This site is awkward for a binder because its chemistry changes every few residues. The target is a GatB/YqeY domain-containing protein from Actinomycetes, and the surface in question is mostly helical. Small, flat alanines (Ala75, Ala77, Ala78) sit among acids (Asp68, Glu71, Glu76, Glu79) and arginines (Arg74, Arg81, Arg89). A binder therefore has to cover shallow greasy ground while keeping its charges matched.

Target sequence: MPVRQALRDDLKKALKERDKTATATIRSALAAIANAEAVPVPDDSQALPLGTVGLSSDVERRALDPEDVREILRAEAAERRTALAEYQRAGQQAMAERMRAELQVLARYVEPEEGRPS

The starting binder is an antibody Fv, a heavy and a light variable domain, numbered here sequentially along each chain rather than by an antibody scheme. Heavy-chain Tyr32 and Ile33 lie over the helices, heavy-chain Lys58 pairs with the target's Glu76 and Glu79, and the light chain touches the edges.

Starting design: VH: EVQLVESGPALVKPTQTLTLTCSFSGFSVSKYILIMSWIRQPPGKALEWLALILATPKKIYITYSSSLKTRLTISKDTSKSQVVLTMTNMDPVDTATYYCARTTMGVAELSLYLDLWGRGTLVTVSS VL: QPVLTQPPSASGTPGQRVTISCSGSSSDIGSMYFSWYQQVPGTAPKLLIYGNNIRPSGVPDRFSGSKSATSASLAISGLQSEDEADYYCAANSFSSLDAFVFGGGTKLTVL

Co-folded model of the target and the binder:
């Protein structure tokens, strides 16, 4: 998936450059994508033995299409925008600036909303 | 064809509580993010934003028009793909067409905009 | 609370360019992102412009938006009879989800 590979490459770059904001943001984005791919493990009382374990691990992981990944990243951005608003109202300018910077990092990976299907 | 449908009573009496439902028809709700707003328009008058709900798997954020905050409640019914608005203590001045609308956030510019509107439902408050 | 002021009416003839303004205090305007909505009488509003100047897919390119330090503007070039409608600006601030506000609307008449 091109976006996930871009995130991994940019994580290496952010670590090398000691960019703490980009590092934290990219790790959160990768974690959100990984969490969306997880499928609940079947009830043990209903599972087949060895074949189910191997097949369940591989087969029950869902590939995300590109729109799923975009929506996941939009959710990450939305959460940061709400935090930004809360920090601004509380007068916490340093945290607000950090949220703004994290939103700029996420913007690199999210396509414009223009042309989005209804 | 209709993507958002408002439903509720066409007529309410003063002091009653109005309950409106926004249903998603022919439209899959994203399991990652939903942002919805309610807007009203008195006959022959301007649009007025009422409320917004933003939902992600980790967070629900709700905000209301400051002038109407004490009278409004917005919620999301995840089991029915619905958003519900209640407005207490209705008065004849609250007679309006009520719209629900999908709200979208532009990440790079962080703007909010209303990219899909329901057809609206007229609510008349008797005098 | 910011107040967005639009002229109550505007007019033009087919083929002309019409501009509709949306103004407020300069401190408010500077931090806001604007969207514009068209409402044909008897119908729901429709998005024309978001992010100050971005046109969604399906909106003709004769509609354009802009923002200055003191106002936002919607421009309609090559005016057509079907452009006769009410037009609303709306705004939110970068730092607040609860600052979504509409202007008073402008009734556009095509002569």
């Amino acid at each position: 998936m091109p976006v996930r590979q871009a995130l991994r490459d940019d994580l290496k770059k952010a670590l090398k450059e000691r960019d703490k904001t980009a590092t934290a943001t990219i790790r959160s984005a990768l974690a959100a994508i990984a969490n969306a791919e997880a499928v609940p493990v079947p009830d043990d009382s209903q599972a087949l033995p060895l074949g189910t374990v191997g097949l369940s691990s591989d087969v029950e992981r869902r590939a995300l299409d590109p729109e799923d990944v975009r929506e996941i990243l939009r959710a990450e951005a939305a959460e940061r925008r709400t935090a930004l608003a809360e920090y601004q109202r509380a007068g916490q300018q340093a945290m607000a600036e950090r949220m703004r910077a994290e939103l700029q990092v996420l913007a690199r990976y999210v396509e414009p909303e223009e042309g989005r299907p209804s | 064809e209709v993507q958002l449908v408002e439903s509720g009573p066409a007529l309410v009496k003063p002091t009653q509580t109005l309950t409106l439902t926004c249903s998603f028809s022919g439209f899959s709700v994203s399991k990652y993010i939903l942002i919805m707003s309610w807007i009203r328009q008195p006959p022959g008058k301007a649009l007025e934003w009422l409320a917004l709900i933003l939902a992600t798997p980790k967070k629900i954020y709700i905000t209301y028009s400051s002038s109407l905050k004490t009278r409004l409640t917005i919620s999301k019914d995840t089991s029915k793909s619905q958003v519900v608005l209640t407005m207490t203590n209705m008065d004849p001045v609250d007679t309006a067409t009520y719209y629900c609308a999908r709200t979208t956030m532009g990440v790079a510019e962080l703007s909010l905009y209303l990219d899909l509107w329901g057809r609206g439902t007229l609510v008349t408050v008797s005098s | 609370q910011p107040v967005l002021t639009q002229p109550p009416s505007a007019s033009g003839t087919p083929g002309q360019r019409v501009t509709i303004s949306c103004s407020g205090s300069s401190s408010d305007i500077g931090s806001m992102y604007f969207s514009w909505y068209q409402q044909v009488p008897g119908t729901a509003p429709k998005l024309l412009i978001y992010g100050n100047n971005i046109r969604p897919s399906g909106v003709p390119d004769r509609f354009s938006g802009s923002k200055s330090a003191t106002s936002a503007s919607l421009a309609i070039s090559g005016l057509q009879s079907e452009d006769e409608a009410d037009y609303y600006c709306a705004a939110n601030s970068f730092s607040s989800l609860d600052a979504f506000v509409f202007g008073g609307g402008t009734k556009l008449t095509v002569l």

All structures here are modelled, and every gain, loss or tie below is a computed estimate, not a measurement. Each change is made on the best design so far, which I'll call the template.

The variant with threonine in place of light-chain Ile54 is predicted to bind the target about as well, so the template stays. Ile54, in CDR-L2, rests against the target's Glu114; Thr54 has no lasting contact. The pose also shifts, bringing heavy-chain Lys31 near Arg62, a like charge. Presumably the Glu114 contact was worth little, since a greasy side chain gains little from an acid.

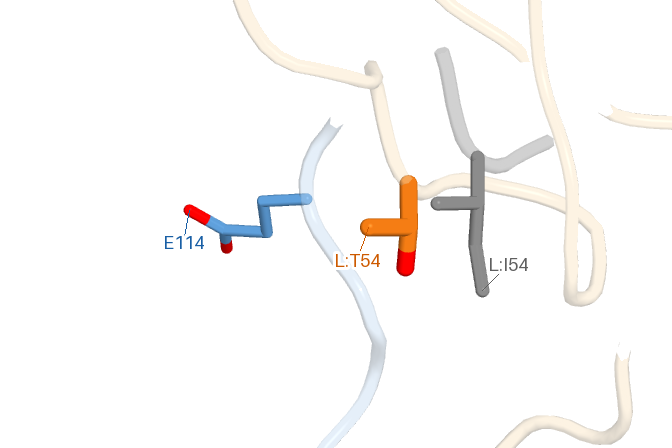
Light-chain Ile54 (gray) replaced by threonine (orange), with the target's Glu114 in blue. Here and below, any dashes link polar atoms that lie close in one sampled model; the text counts only contacts that most of the models share.

The mutant with tyrosine in place of light-chain Leu97 is expected to bind the target just as the template does, and is not carried forward. Leu97, in CDR-L3, only grazes the target's Ala85, whereas Tyr97 lies against Arg89. In the shifted pose heavy-chain Tyr61 gains Glu79, but heavy-chain Lys59 gives up a hydrogen bond to Thr82 and a salt bridge with Glu86. Perhaps the new aromatic contact and the lost polar ones cancel.

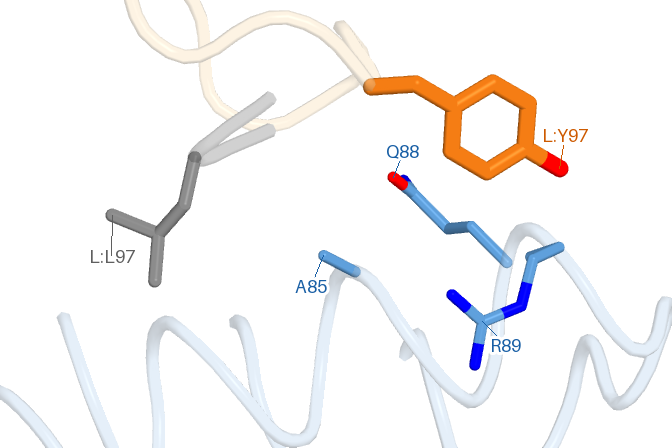
Light-chain Leu97 to tyrosine, the old binder laid onto the new pose, with the target's Ala85, Gln88 and Arg89.

Relative to the template, asparagine in place of heavy-chain Thr56 is predicted to bind far worse, and the template is kept. Thr56, in CDR-H2, packs against the target's Ala75 and Glu79 and hydrogen-bonds to Glu79. With Asn56 the model doesn't settle on a trustworthy arrangement, so there are no new contacts to compare. Asparagine can also hydrogen-bond, so polarity alone doesn't explain the drop.

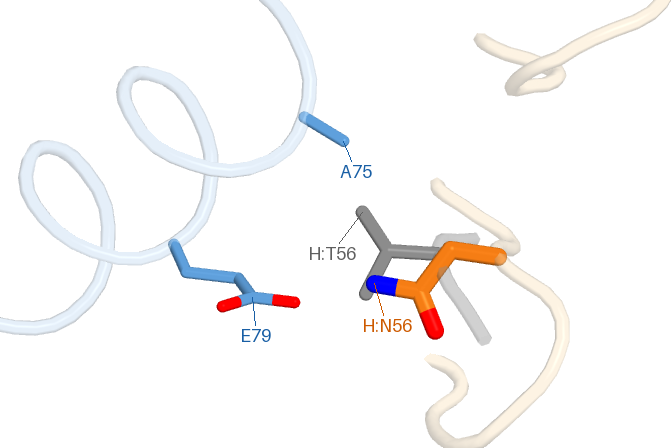
Heavy-chain Thr56 to asparagine, the variant laid onto the earlier design's pose, with the target's Ala75 and Glu79.

The variant with lysine in place of heavy-chain Tyr32 is predicted to bind the target worse, so the template is unchanged. Tyr32, in CDR-H1, covers the target's Asp68, Glu71 and Ile72; Lys32 keeps the last two but not Asp68. Nearby, heavy-chain Ile33 picks up Ala78, while light-chain Phe94 loses Leu84. A positive charge beside two acids ought to be welcome, so these contacts don't really account for the result.

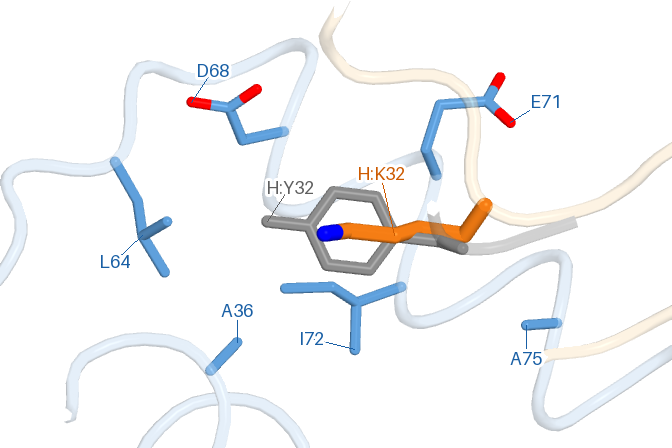
Heavy-chain Tyr32 to lysine, with the target's Ala36, Leu64, Asp68, Glu71, Ile72 and Ala75.

The mutant with leucine in place of heavy-chain Tyr32 is expected to bind the target less avidly than the template, which again stands. Leu32 still meets the target's Glu71 and Ile72 and adds Ala75, but leaves Asp68. The pose moves, with heavy-chain Ile33 gaining Ala78 and heavy-chain Thr56 losing Ala75. The contacts are largely traded rather than lost, and they don't give a clear reason for the penalty.

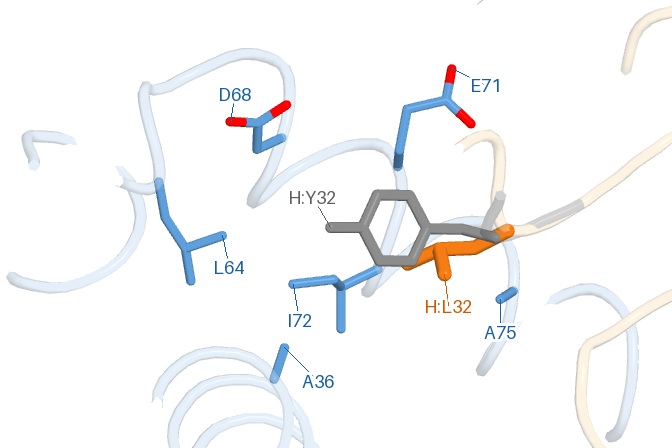
Heavy-chain Tyr32 to leucine, with the target's Ala36, Leu64, Asp68, Glu71, Ile72 and Ala75.

Relative to the template, leucine in place of heavy-chain Ile33 is predicted to bind better, and it becomes the new template. Ile33, in CDR-H1, touches the target's Arg74 and Ala75. Leu33 holds both and extends to Ala78. The two side chains are equally greasy and the same size, so the likely benefit is the different branching, which lets leucine cover one more alanine.

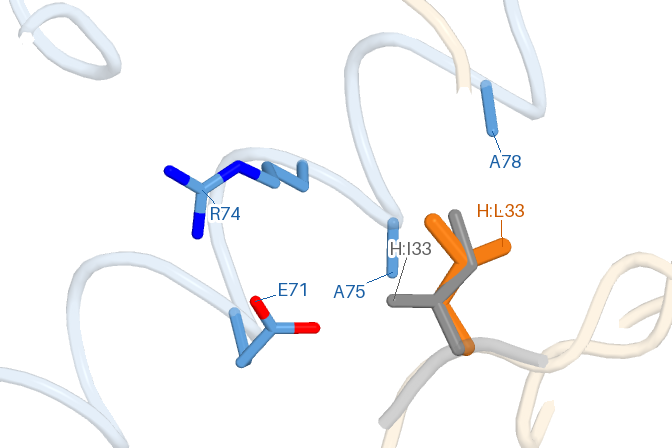
Heavy-chain Ile33 to leucine, with the target's Glu71, Arg74, Ala75 and Ala78.

The variant with glutamine in place of heavy-chain Met105 is predicted to bind the target about as well, so the Leu33 design remains the template. Met105, in CDR-H3, lies over the target's Ala77, Ala78 and Arg81; Gln105 keeps only Ala78. Light-chain Tyr50 and Leu97 also lose their contacts with Gly115 and Arg89. That so much contact goes at no predicted cost suggests methionine's greasy coverage contributes little here.

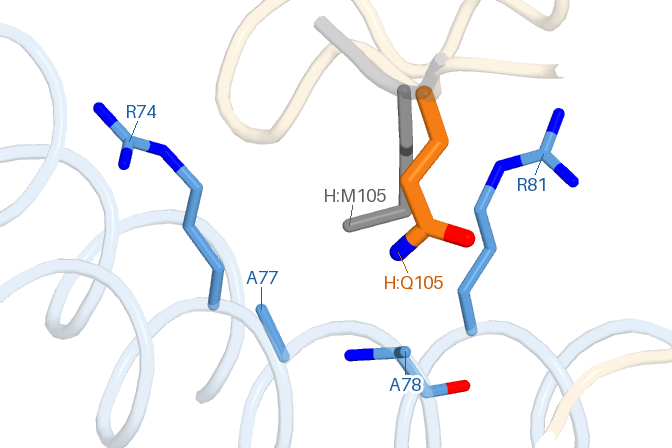
Heavy-chain Met105 to glutamine, with the target's Arg74, Ala77, Ala78 and Arg81.

The mutant with alanine in place of heavy-chain Thr56 is expected to bind the target less avidly than the template, and is dropped. Ala56 still touches the target's Glu79, but the hydrogen bond to it is gone, as is the contact with Ala75. Heavy-chain Ser30 gains a hydrogen bond to Glu71 and light-chain Phe94 reaches Arg100, apparently without making up the difference. The likeliest reason is that alanine has no polar group to offer Glu79.

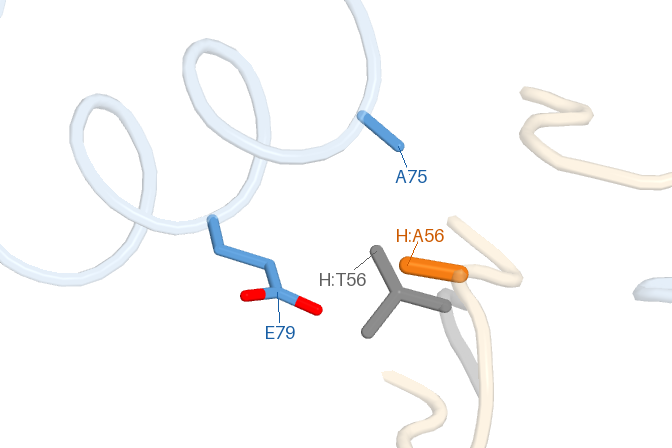
Heavy-chain Thr56 to alanine, with the target's Ala75 and Glu79.

Relative to the template, alanine in place of heavy-chain Leu110 is predicted to bind better, and this change is carried forward alongside Leu33. Leu110, in CDR-H3, packs on the target's Leu103 while its backbone hydrogen-bonds to Arg81. Ala110 keeps that backbone bond and swaps Leu103 for Arg81. Heavy-chain Val107 now reaches Leu106, and the backbone of heavy-chain Ala108 hydrogen-bonds to Gln104. A smaller side chain may simply let the loop sit better.

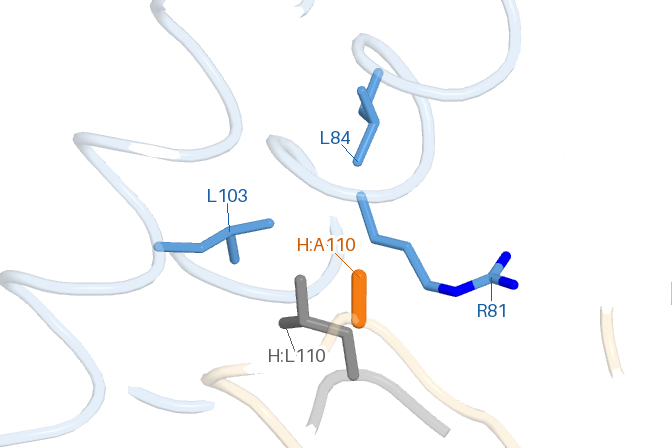
Heavy-chain Leu110 to alanine, with the target's Arg81, Leu84 and Leu103.

The variant with proline in place of heavy-chain Lys58 is predicted to bind the target far worse, so the template holds. Lys58, in CDR-H2, forms a salt bridge with the target's Glu76 in the current template. With Pro58 no dependable pose emerges. Proline carries no charge to pair with that acid, which probably contributes to the collapse, though without a pose it can't be confirmed.

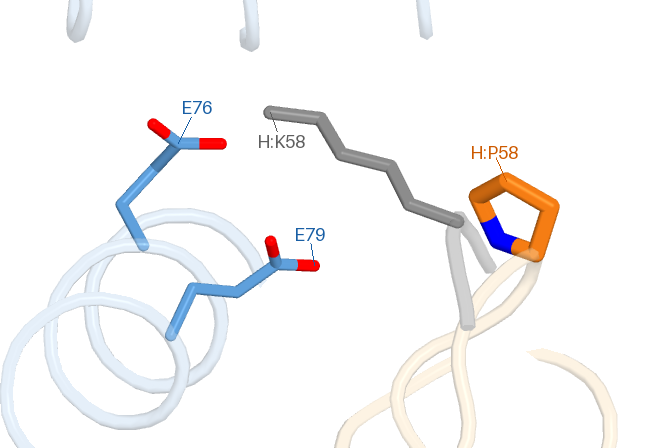
Heavy-chain Lys58 to proline, the variant laid onto the earlier design's pose, with the target's Glu76 and Glu79.

The mutant with tryptophan in place of light-chain Asn92 is expected to bind the target just as the template does, and isn't adopted. Asn92, in CDR-L3, makes only marginal contact with the target's Arg81, while Trp92 packs against it. The pose shifts: heavy-chain Leu54 gains Thr82, heavy-chain Val107 gains Glu111, and the backbone of heavy-chain Ala108 hydrogen-bonds to Glu111, but light-chain Leu97 loses Arg89. The large aromatic finds a partner, yet the contacts don't show why all this adds up to no net gain.

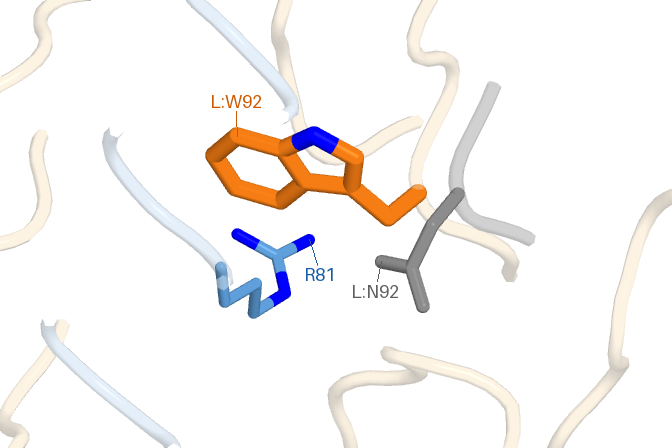
Light-chain Asn92 to tryptophan, with the target's Arg81.

Relative to the template, threonine in place of heavy-chain Ala110 is predicted to bind worse, so alanine stays. Thr110 keeps the backbone hydrogen bond to the target's Arg81, but its side chain no longer packs there. Heavy-chain Leu54 gains Thr82, while heavy-chain Val107 loses Leu106 and light-chain Phe94 loses Ala85. A plausible reason is that threonine's extra bulk disturbs a snug fit.

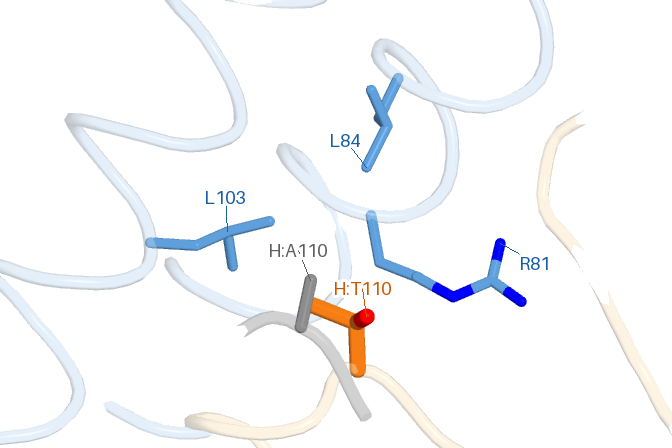
Heavy-chain Ala110 to threonine, with the target's Arg81, Leu84 and Leu103.

The variant with asparagine in place of heavy-chain Asp115 is predicted to bind the target about as well, and the template is retained. Asp115, late in CDR-H3, makes only a fleeting contact with the target's Arg116, and Asn115 makes none that lasts. Opposite charges would normally attract, but this pair is probably too loosely engaged for losing the charge to matter.

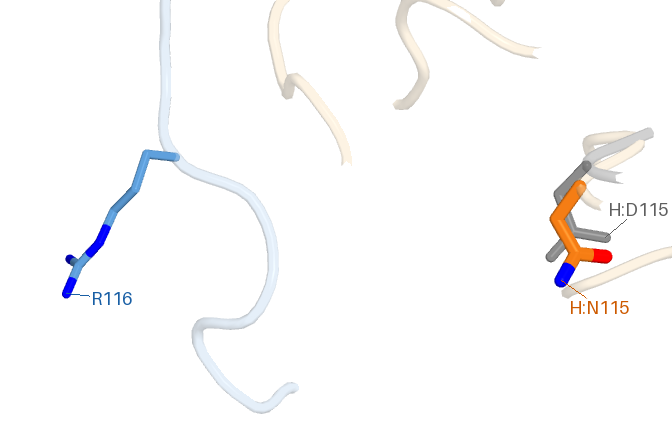
Heavy-chain Asp115 to asparagine, with the target's Arg116.

The mutant with tyrosine in place of heavy-chain Glu109 is expected to bind the target far less avidly than the template, which is kept. Glu109, in CDR-H3, has no lasting contact with the target, and with Tyr109 the model loses any reliable pose. There is no lost contact to blame, so the cause stays open.

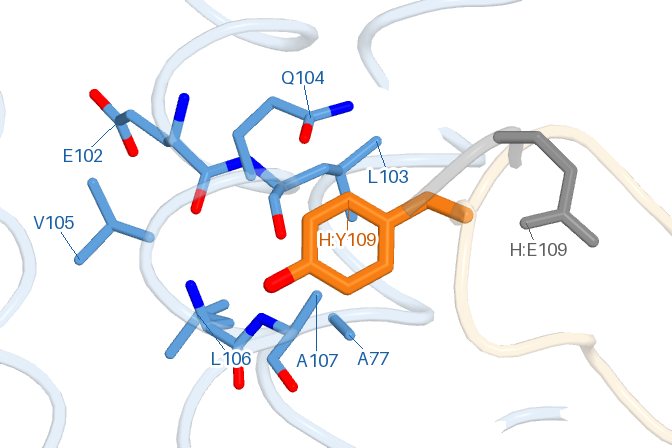
Heavy-chain Glu109 to tyrosine, the variant laid onto the earlier design's pose, with the target's Ala77 and its stretch from Glu102 to Ala107.

Relative to the template, phenylalanine in place of heavy-chain Tyr32 is predicted to bind the same, so Tyr32 remains. Phe32 keeps the target's Asp68, Glu71 and Ile72 and adds Ala36 in a shifted pose. The two residues differ only by a hydroxyl, which evidently isn't essential in this model.

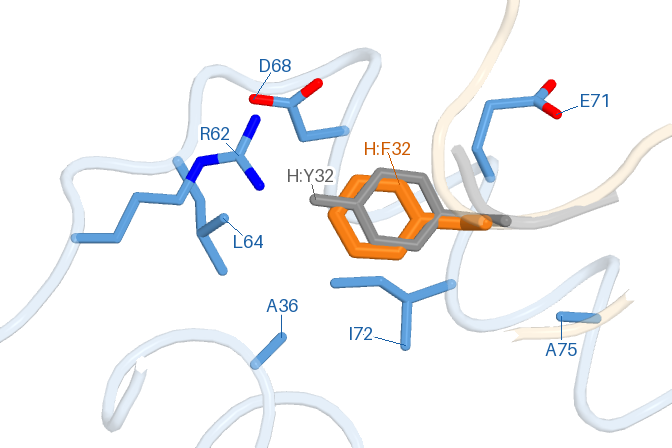
Heavy-chain Tyr32 to phenylalanine, with the target's Ala36, Arg62, Leu64, Asp68, Glu71, Ile72 and Ala75.

The variant with arginine in place of heavy-chain Ala110 is predicted to bind the target far worse, and the template stays put. Ala110 packs on the target's Arg81 and hydrogen-bonds to it through its backbone; with Arg110 no pose can be trusted. Placing a long, positive side chain where the neighbor is itself an arginine is a likely source of trouble, through both size and charge.

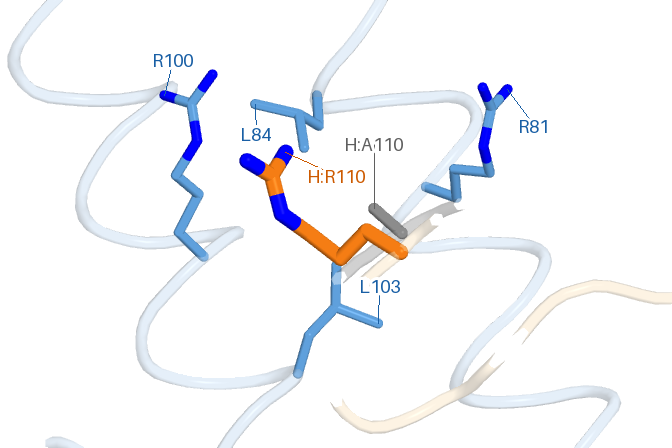
Heavy-chain Ala110 to arginine, the variant laid onto the earlier design's pose, with the target's Arg81, Leu84, Arg100 and Leu103.

The mutant with serine in place of heavy-chain Tyr32 is expected to bind the target just as the template does, so nothing changes. Ser32 keeps the target's Glu71 and Ile72 but not Asp68, and heavy-chain Val107 gains Glu111. Losing the ring at no predicted cost suggests that the Asp68 contact isn't critical, though the contacts don't say why serine is tolerated where lysine and leucine were not.

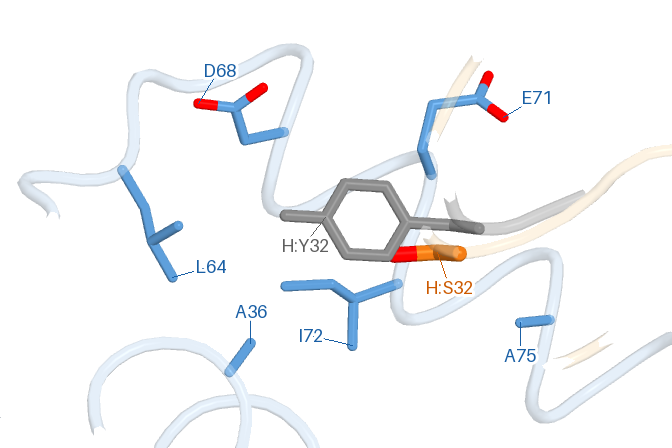
Heavy-chain Tyr32 to serine, with the target's Ala36, Leu64, Asp68, Glu71, Ile72 and Ala75.

The overall best is therefore the starting design with two heavy-chain changes, leucine in place of Ile33 and alanine in place of Leu110. It is predicted to bind far better than the start, with a confidently modelled interface.

Final design: VH: EVQLVESGPALVKPTQTLTLTCSFSGFSVSKYLLIMSWIRQPPGKALEWLALILATPKKIYITYSSSLKTRLTISKDTSKSQVVLTMTNMDPVDTATYYCARTTMGVAEASLYLDLWGRGTLVTVSS VL: QPVLTQPPSASGTPGQRVTISCSGSSSDIGSMYFSWYQQVPGTAPKLLIYGNNIRPSGVPDRFSGSKSATSASLAISGLQSEDEADYYCAANSFSSLDAFVFGGGTKLTVL

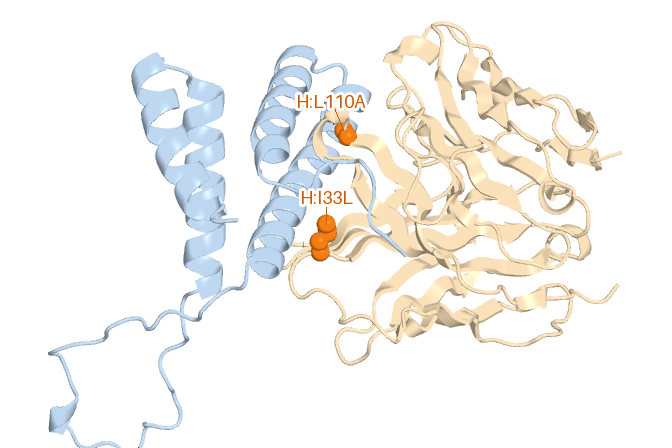
The whole final complex, target pale blue and binder pale orange, with the side chains that differ from the start as orange spheres.

So what does this target want? The predictions favor a heavy chain that does most of the work. At position 33, a leucine spread over Arg74, Ala75 and Ala78 is preferred to isoleucine. At 56, keep threonine, which packs on Ala75 and hydrogen-bonds to Glu79: alanine carries a predicted cost and asparagine a much larger one, so not just any polar residue will do. At 58, keep a lysine to face Glu76 and avoid proline, bearing in mind that no other replacement was tried.

In CDR-H3, position 110 calls for something small. Alanine is favored over leucine and threonine, and arginine beside Arg81 looks like a serious mistake in the model. Avoid tyrosine at 109 too, even though the glutamate there touches nothing.

Position 32 is harder to read. Tyrosine, phenylalanine and serine come out level, while lysine and leucine come out worse, but those two were tested before the changes at 33 and 110, so the comparison isn't clean. Heavy-chain 105 and 115 and light-chain 54, 92 and 97 each tolerated the one change tried, which makes them reasonable places to vary for other reasons. The broader lesson is that an added contact is no guarantee of a gain: tryptophan at light-chain 92 and tyrosine at light-chain 97 both found an arginine to pack on, and neither is predicted to help.